Biochemist: The target is D,D-heptose 1,7-bisphosphate phosphatase: MKQKAIFLDRDGTLNIDHGYVHQIDDFEFIEGVIPTLRKLKQMGYLLVLVTNQSGIARGYFTEDQFLQLTEWFDWSLAEQGIDFDGLYYCPHHPDGIGEYKEDCDCRKPKAGMFIQAINDLNIDPTKSIMVGDKLEDLLAAENAGVKTKILVKTGKPVTDEGIKKADFVLDSLVDLPKML

The starting binder is a nanobody, numbered sequentially along its chain: QVQLQESGGGLVQAGGSLRLSCAASGSTFSILISGWYRQAPGKEREFVAGIIRSVITDYADSVKGRFTISRDNAKNTVYLQMNSLKPEDTAVYYCAVKNSPSVLRNRYAEKFLNYWGQGTQVTVSS

Computed backbone of the complex, before any changes:
């Protein structure tokens, strides 16, 4: 049986977007997100993180630093009874440095992270949802065949193009369970 | 694509040490997850140790404190240092990798690993 999933952006959706967040002390969950994630799991959704991390490509922090923060993120949620099912990131950028200088297939708005997750976790994209704060989040989801695209106001300012592409616009991820 | 070559297996007395190597060739700069697995005769293949890039390591309970996984990113080579070897460590040891950015949870499940080596025999005599 194929699974249904909530695909989630990180910065501006799960945590406050302080810019290039890569340290535990700078990571702050948006109010109400943790109990919301628990409720989404209880409703039978897989939770899947899909995040562009161009700070790695730009040399602002290392991939190892990002991975250590992400390990903390995973354990922090697990301590509160929330098991994320997949954590996907893109460390590349066309203007990046060294091994990270790449116009890859994984960087949103391309669908690479979504396609990988769909295959890895046996996800039905037609029963699945993407929640993000930017147009590129919605485009990536659309390119992967994800049925429902949701824009939240907790990150970057919403744009007219983003609103037009979104199936729903919410003040916060916290409002998502009410409509399921 | 990615080709993996294990080396370093052999016959060793109980209490001894071996160091296994897994050299990756091909388009390898994106290898994120590397792991060692083993299969004893008549048993299912099991996870031994895993590493994400060069810093996050995981071990099966049966090898914790005795085995150390490490990775040389410049050489695209993963190592398994096996100390205090026991007869029950006797198995064919396989190297496996995932060559794409992804997934930290359940990351060592065999279905998520795209490339496998041919295996190297480790025999621990009493």
């Amino acid at each position: 049986m194929k699974q249904k999933a909530i695909f989630l952006d990180r910065d501006g959706t799960l945590n406050i977007d302080h810019g290039y967040v890569h340290q535990i002390d700078d990571f702050e969950f948006i109010e109400g997100v943790i109990p919301t994630l628990r409720k989404l799991k209880q409703m039978g959704y897989l939770l899947v993180l899909v995040t562009n991390q161009s700070g790695i490509a730009r040399g602002y922090f290392t991939e190892d630093q990002f991975l250590q923060l992400t390990e903390w993120f995973d354990w922090s949620l697990a301590e509160q009874g929330i098991d994320f099912d997949g954590l996907y990131y893109c460390p590349h950028h066309p203007d990046g440095i060294g091994e990270y200088k790449e116009d890859c297939d994984c960087r949103k708005p391309k669908a690479g992270m979504f396609i990988q997750a769909i295959n890895d976790l046996n996800i039905d994209p037609t029963k699945s949802i993407m929640v993000g704060d930017k147009l590129e989040d919605l485009l990536a989801a659309e390119n992967a065949g994800v049925k429902t695209k949701i824009l939240v106001k907790t990150g970057k300012p919403v744009t007219d193009e983003g609103i037009k592409k979104a199936d729903f616009v919410l003040d916060s991820l916290v409002d998502l369970p009410k409509m399921l | 694509q990615v080709q993996l070559q294990e080396s370093g297996g052999g016959l060793v007395q109980a209490g001894g040490s071996l160091r296994l190597s897994c050299a990756a060739s091909g388009s390898t700069f994106s290898i994120l997850i590397s792991g060692w697995y083993r299969q004893a005769p008549g048993k299912e293949r099991e996870f031994v140790a895993g590493i994400i890039r060069s810093v996050i390591t995981d071990y099966a309970d049966s090898v914790k404190g005795r085995f150390t996984i490490s990775r040389d990113n410049a050489k695209n080579t993963v190592y398994l240092q096996m100390n205090s070897l026991k007869p029950e460590d006797t198995a064919v040891y396989y190297c496996a990798v995932k060559n794409s950015p992804s997934v930290l949870r359940n990351r060592y499940a065999e279905k998520f690993l795209n490339y496998w080596g041919q295996g190297t025999q480790v025999t621990v005599s009493s």

Structural biologist: All structures and binding effects here are computed, not measured.

Biochemist: Is the binder's lysine 98 to arginine variant a weaker or stronger partner for the target?

Structural biologist: Much stronger, the predictions suggest, so it becomes the parent for further mutations. Either side chain at this CDR3 position forms a salt bridge with target Asp120. Elsewhere, binder Arg53 gains a salt bridge to target Asp64, binder Pro101 a backbone hydrogen bond to target Tyr89, and binder Leu104 contact with target Tyr88, while binder Ser100 loses its hydrogen bond to target Gln116. Arginine's broader charged group may seat the loop better.

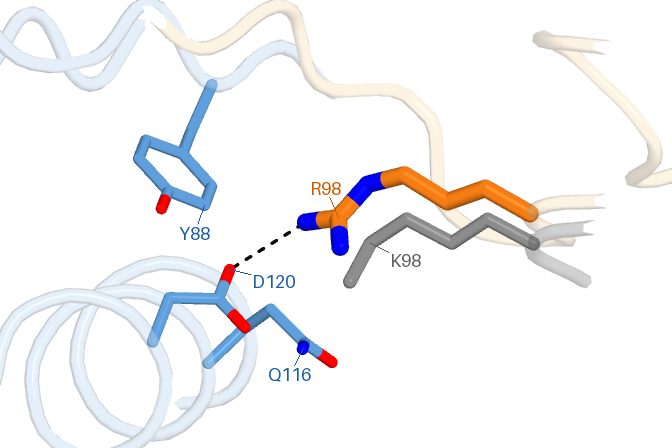
Lysine 98 to arginine, with the old side chain gray, the new one orange, and target Tyr88, Gln116 and Asp120 blue. In every panel, a dashed line is a polar contact in that particular model; the discussion ignores those that don't recur across predictions.

Biochemist: How would binding shift if the binder took on serine 102 to tryptophan?

Structural biologist: It is predicted to weaken sharply. Both residues rest against target Tyr88, but neighbouring CDR3 contacts suffer. Binder Pro101 loses its backbone bond to target Tyr89 and its contact with target Pro91, and binder Leu104 leaves target Tyr88. The bulky ring probably displaces the loop.

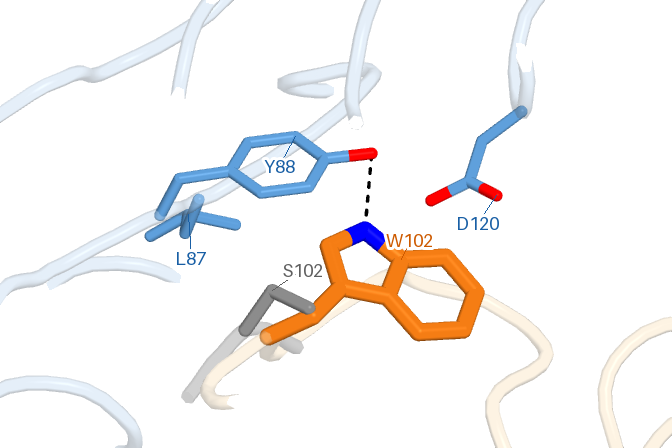
Serine 102 to tryptophan, with target Leu87, Tyr88 and Asp120.

Biochemist: Does arginine 105 to tyrosine, also in CDR3, help or hurt?

Structural biologist: It hurts predicted binding badly. The arginine makes a salt bridge with target Asp83 and a backbone hydrogen bond with target Asp85. Tyrosine gives these up to lie against target Asp74, Phe84 and Asp85. Although binder Ser100 regains its bond to target Gln116, a neutral ring seems a poor match for this acidic patch.

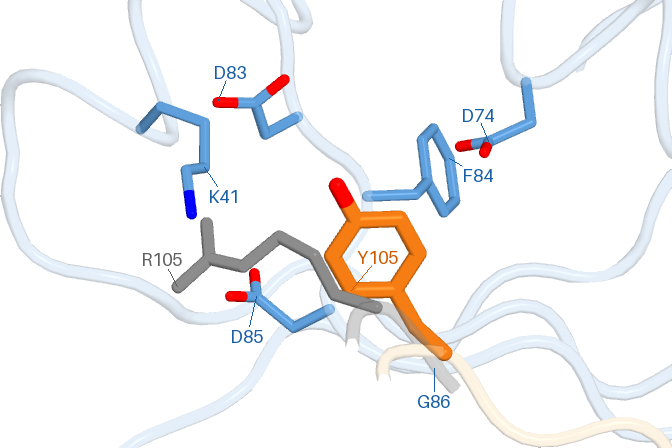
Arginine 105 to tyrosine, with target Asp74, Asp83, Phe84 and Asp85.

Biochemist: How does phenylalanine 112 to isoleucine alter the way the binder recognises the target?

Structural biologist: Predicted recognition worsens. This CDR3 ring sits against target Asp120, which isoleucine hardly reaches, and binder Arg53 loses its bridge to target Asp64. The ring may support the area where binder Arg98 meets the target.

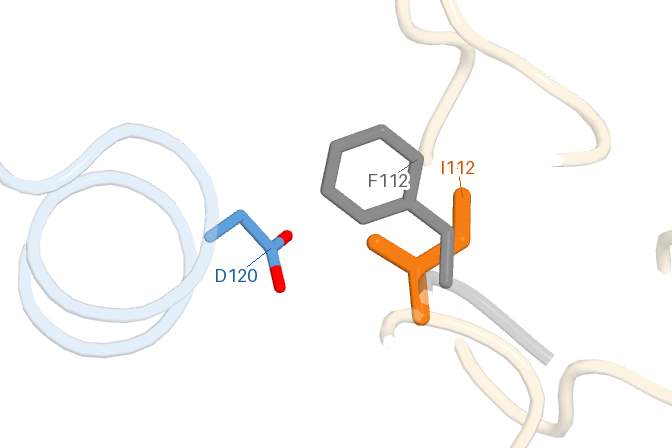
Phenylalanine 112 to isoleucine, with target Asp120.

Biochemist: Is phenylalanine 29 to tyrosine, together with leucine 104 to isoleucine, neutral as far as binding goes?

Structural biologist: No, it's predicted to be detrimental. In CDR1, phenylalanine only grazes target Glu99 and Glu102, whereas tyrosine settles against Glu99. In CDR3, isoleucine keeps leucine's contacts with target Tyr88 and Asp120 but misses target Leu121. That lost hydrophobic contact could matter, though the mutations' effects can't be separated.

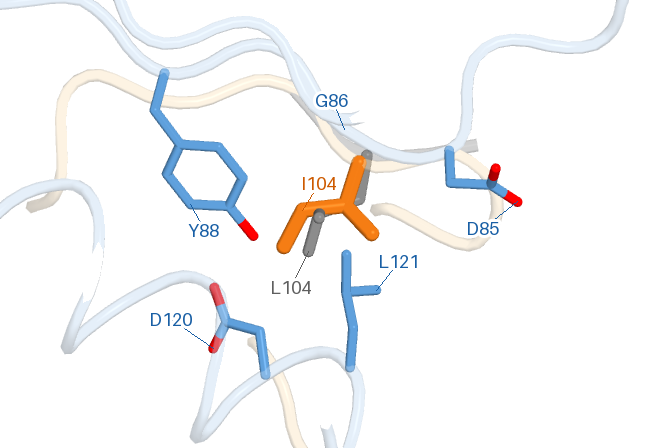
Leucine 104 to isoleucine, with target Tyr88, Asp120 and Leu121.

Biochemist: Does leucine 32 to phenylalanine make the binder a weaker or stronger partner?

Structural biologist: Weaker, by the prediction. Either CDR1 residue touches target Leu67 and Tyr89, but with phenylalanine, binder Ile52 comes away from target Leu67 and binder Arg53 loses its bridge to target Asp64. The larger ring may crowd neighbouring CDR2.

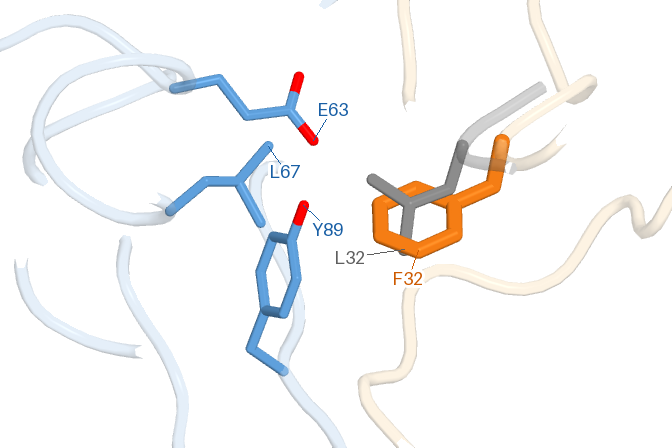
Leucine 32 to phenylalanine, with target Glu63, Leu67 and Tyr89.

Biochemist: How would binding shift with valine 55 to glutamine and arginine 98 to tyrosine?

Structural biologist: It would be expected to weaken greatly. In the parent, Val55 of CDR2 contacts target Asp64, and Arg98 pairs with target Asp120. The variant can't be placed reliably on the target, so its contacts are unknown. Tyrosine cannot make that salt bridge, a plausible cause, but the glutamine may contribute.

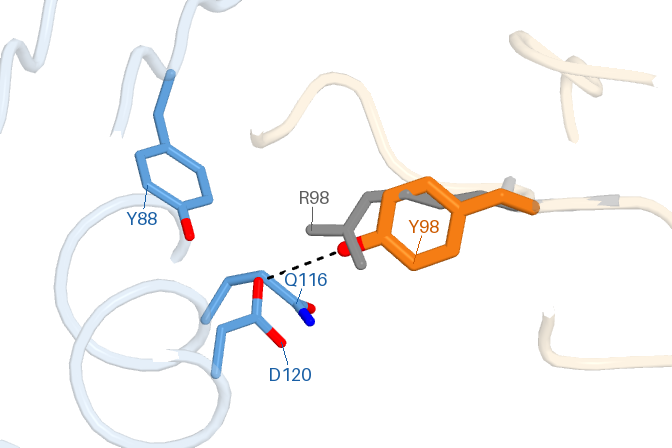
Arginine 98 to tyrosine, with target Tyr88, Gln116 and Asp120.

Biochemist: Does arginine 105 to proline help or hurt?

Structural biologist: It hurts modelled binding. Proline touches target Asp85, but the backbone hydrogen bond to that residue disappears, as does the salt bridge to target Asp83. That fits a residue with neither a positive charge nor a backbone amide hydrogen.

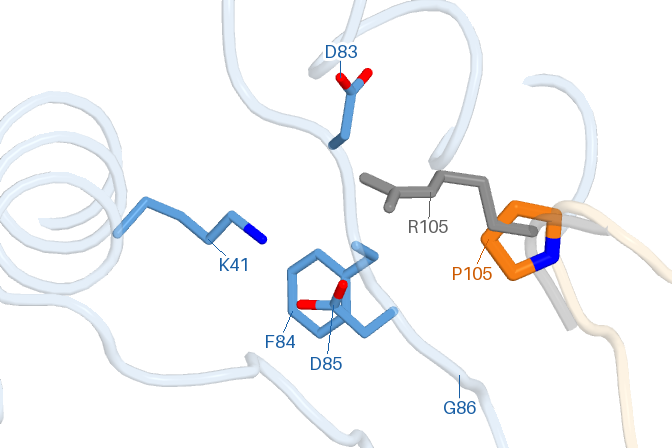
Arginine 105 to proline, with target Asp83, Phe84 and Asp85.

Biochemist: How do serine 102 to glycine and arginine 107 to histidine together alter recognition?

Structural biologist: Computed recognition worsens markedly. Glycine keeps little of serine's contact with target Tyr88. Arg107, also in CDR3, bridges to Glu71 and Asp74 on a target helix, while the shorter, mostly neutral histidine finds no lasting partner. Binder Ser100 gains contact with target Gln116, but binder Pro101 stops packing against target Tyr89 and Pro91, and binder Arg53 loses its bridge to target Asp64. Lost charge and a floppier loop could both contribute.

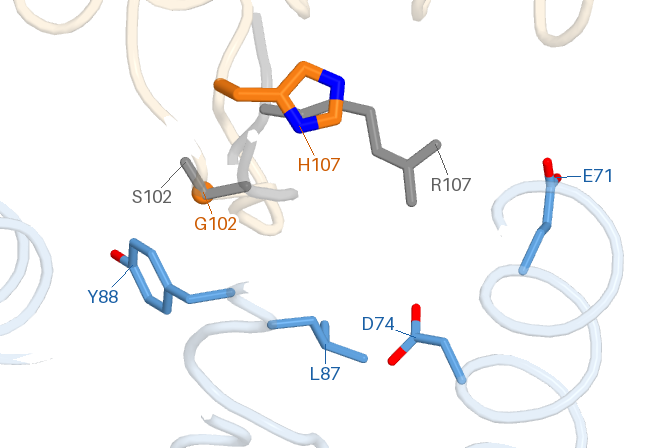
Serine 102 to glycine and arginine 107 to histidine, with target Glu71, Asp74, Leu87 and Tyr88.

Biochemist: Is valine 55 to arginine a neutral change?

Structural biologist: No, it's computed to be detrimental. Valine rests on target Asp64, but arginine makes no stable contact despite its complementary charge. Binder Arg53 also loses its bridge to that aspartate, and binder Leu32 leaves target Tyr89. A nearby acid doesn't guarantee a salt bridge.

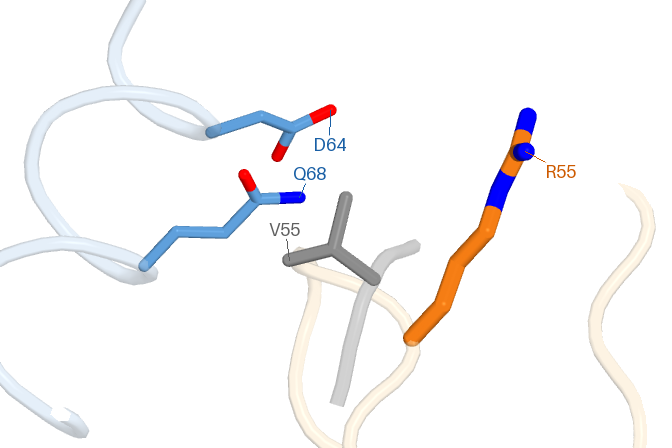
Valine 55 to arginine, with target Asp64 and Gln68.

Biochemist: Is the valine 103 to isoleucine variant a weaker or stronger partner?

Structural biologist: Stronger, it appears from the prediction, and it becomes the parent. Both versions of this CDR3 residue make a backbone hydrogen bond with Leu87 on a target strand. Extra hydrophobic surface might help, but the unchanged contacts don't explain the gain.

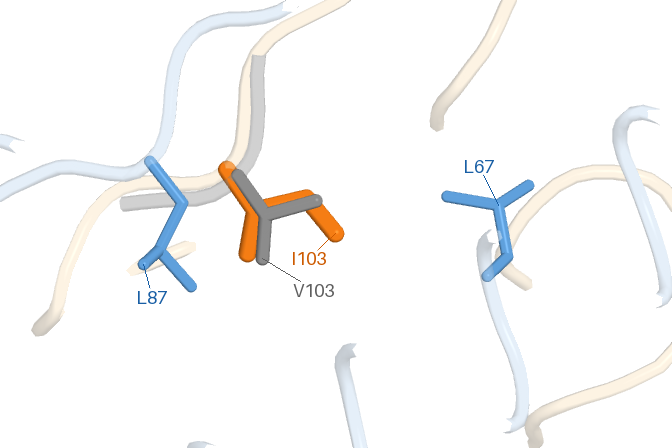
Valine 103 to isoleucine, with target Leu67 and Leu87.

Biochemist: How would binding shift if the binder took on arginine 105 to lysine?

Structural biologist: Predicted binding would hardly shift, so the parent keeps arginine. Lysine still lies against target Asp83 and Asp85, keeps the backbone bond to Asp85, and stays near the like charge of target Lys41. The salt bridge moves from Asp83 to Asp85, suggesting that either long, positive side chain serves.

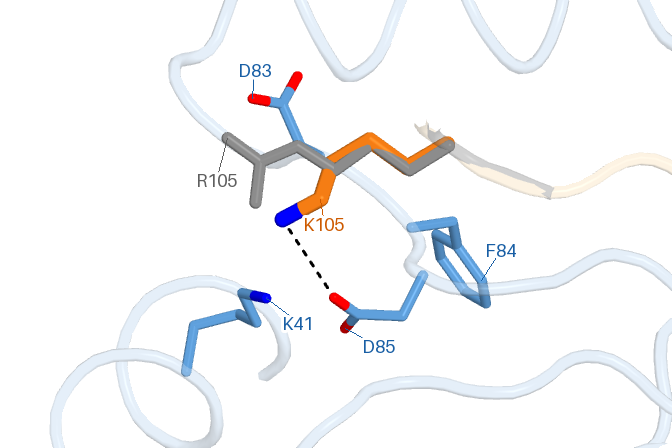
Arginine 105 to lysine, with target Lys41, Asp83 and Asp85.

Biochemist: Does serine 102 to arginine, combined with isoleucine 103 to proline, help or hurt?

Structural biologist: It hurts severely in the prediction. The parent's serine touches target Tyr88 and its isoleucine bonds to the backbone of target Leu87, but the variant has no dependable bound arrangement. Proline could disrupt the backbone pairing and arginine could be too bulky, though neither can be singled out.

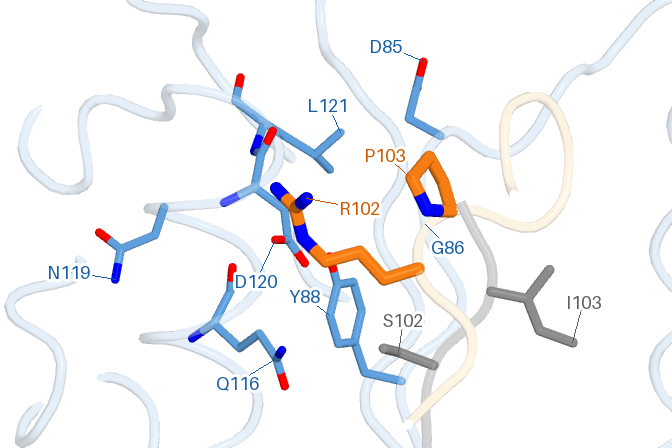
Serine 102 to arginine and isoleucine 103 to proline, laid onto the parent's pose, with target Asp85, Tyr88 and Asp120.

Biochemist: What happens to recognition with proline 101 to isoleucine and serine 102 to tyrosine?

Structural biologist: It is predicted to worsen greatly, and the binder shifts position. Isoleucine touches target Leu67 and Tyr89 but lacks proline's backbone bond to Tyr89 and contact with target Pro91. Tyrosine only brushes target Leu87 and Tyr88. Binder Ile103 loses its backbone bond to target Leu87, binder Leu104 its contact with target Asp120, and binder Arg53 its bridge to target Asp64. Together, the mutations seem to peel CDR3 off the strand.

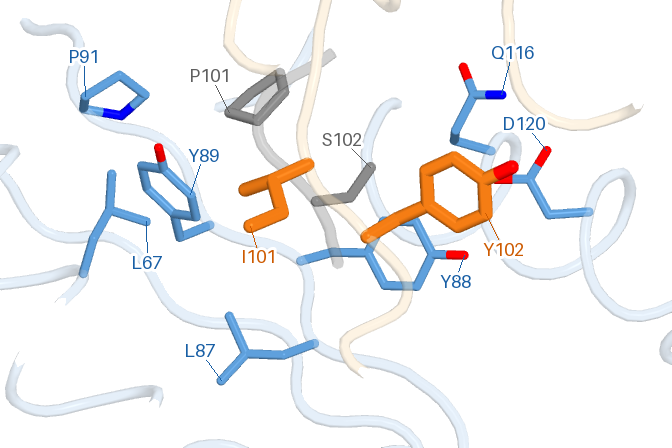
Proline 101 to isoleucine and serine 102 to tyrosine, with target Leu67, Leu87, Tyr88, Tyr89 and Pro91.

Biochemist: Is serine 102 to valine neutral for binding?

Structural biologist: No, it's predicted to be highly detrimental. Valine meets target Tyr88 as serine does, but its neighbours rearrange. Binder Ile103 gains contact with target Leu67 and Thr70, while binder Leu104 loses target Leu121. Binder Arg105 gains a bridge to target Asp74, leaves target Lys41 and stops packing against target Asp85. These mixed changes don't readily explain so large a loss, though a branched side chain may distort the loop.

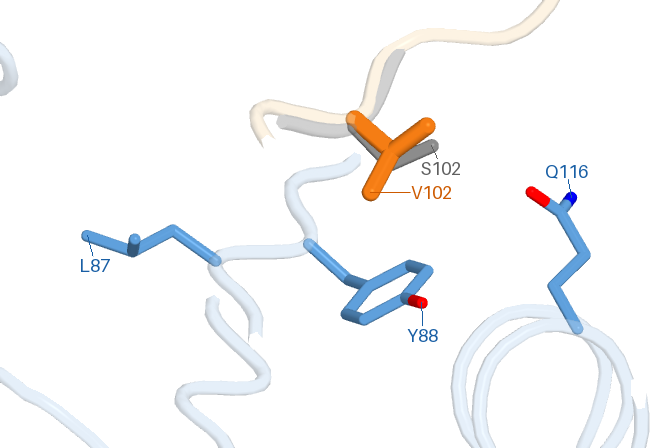
Serine 102 to valine, with target Leu87, Tyr88 and Gln116.

Biochemist: With leucine 32 to valine and proline 101 to histidine, is the binder a weaker or stronger partner?

Structural biologist: Stronger, as modelled, and both mutations are kept. Leucine rests against target Leu67 and Tyr89, whereas valine only skims these and target Glu63. Histidine preserves proline's backbone bond to target Tyr89 and its packing with target Tyr89 and Pro91, and adds a hydrogen bond to target Glu63. Binder Ser54 gains a hydrogen bond to target Asp64, while binder Leu104 loses target Leu121. The new polar contacts may explain the gain, but neither mutation is tested alone.

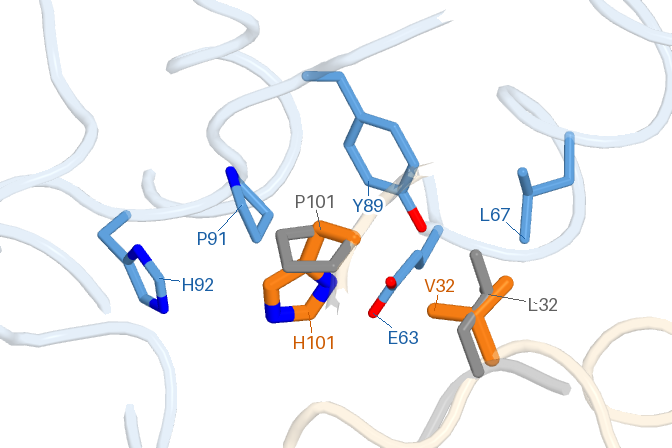
Proline 101 to histidine and leucine 32 to valine, with target Glu63, Leu67, Tyr89 and Pro91.

Biochemist: Which design is best overall?

Structural biologist: That last variant, which is predicted to bind far better than the start and has a confidently modelled interface. It carries leucine 32 to valine, lysine 98 to arginine, proline 101 to histidine and valine 103 to isoleucine: QVQLQESGGGLVQAGGSLRLSCAASGSTFSIVISGWYRQAPGKEREFVAGIIRSVITDYADSVKGRFTISRDNAKNTVYLQMNSLKPEDTAVYYCAVRNSHSILRNRYAEKFLNYWGQGTQVTVSS

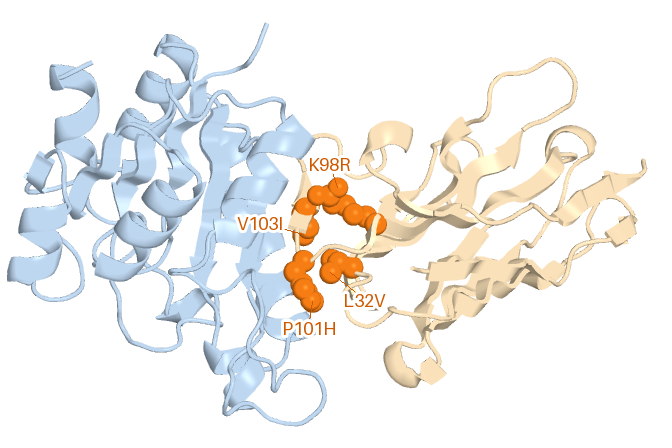
The final complex, with the target pale blue, the binder pale orange and side chains that differ from the start as orange spheres.

Biochemist: So what does this target want from a binder?

Structural biologist: The predictions favor a CDR3 that pairs with a target strand, flanked by positive charges. Binder positions 101 and 103 bond to the backbones of target Tyr89 and Leu87. Isoleucine is preferred at 103, and histidine at 101, at least alongside valine at 32. Between them, small, polar Ser102 looks best left alone, since every variant replacing it fares far worse.

For charge, they favor binder Arg98 facing target Asp120, and arginine or lysine at binder position 105 facing target Asp83 and Asp85. The best design also keeps binder Arg107 against target Glu71 and Asp74, and binder Arg53 against target Glu63 and Asp64, though no variant isolates their contributions.

For packing, they favor keeping the binder's compact Val55, aromatic Phe112 and, less certainly, Leu104. They argue against phenylalanine at 32, arginine at 55, uncharged replacements at 105, and mutations that pull CDR3 out of its backbone pairing with the target.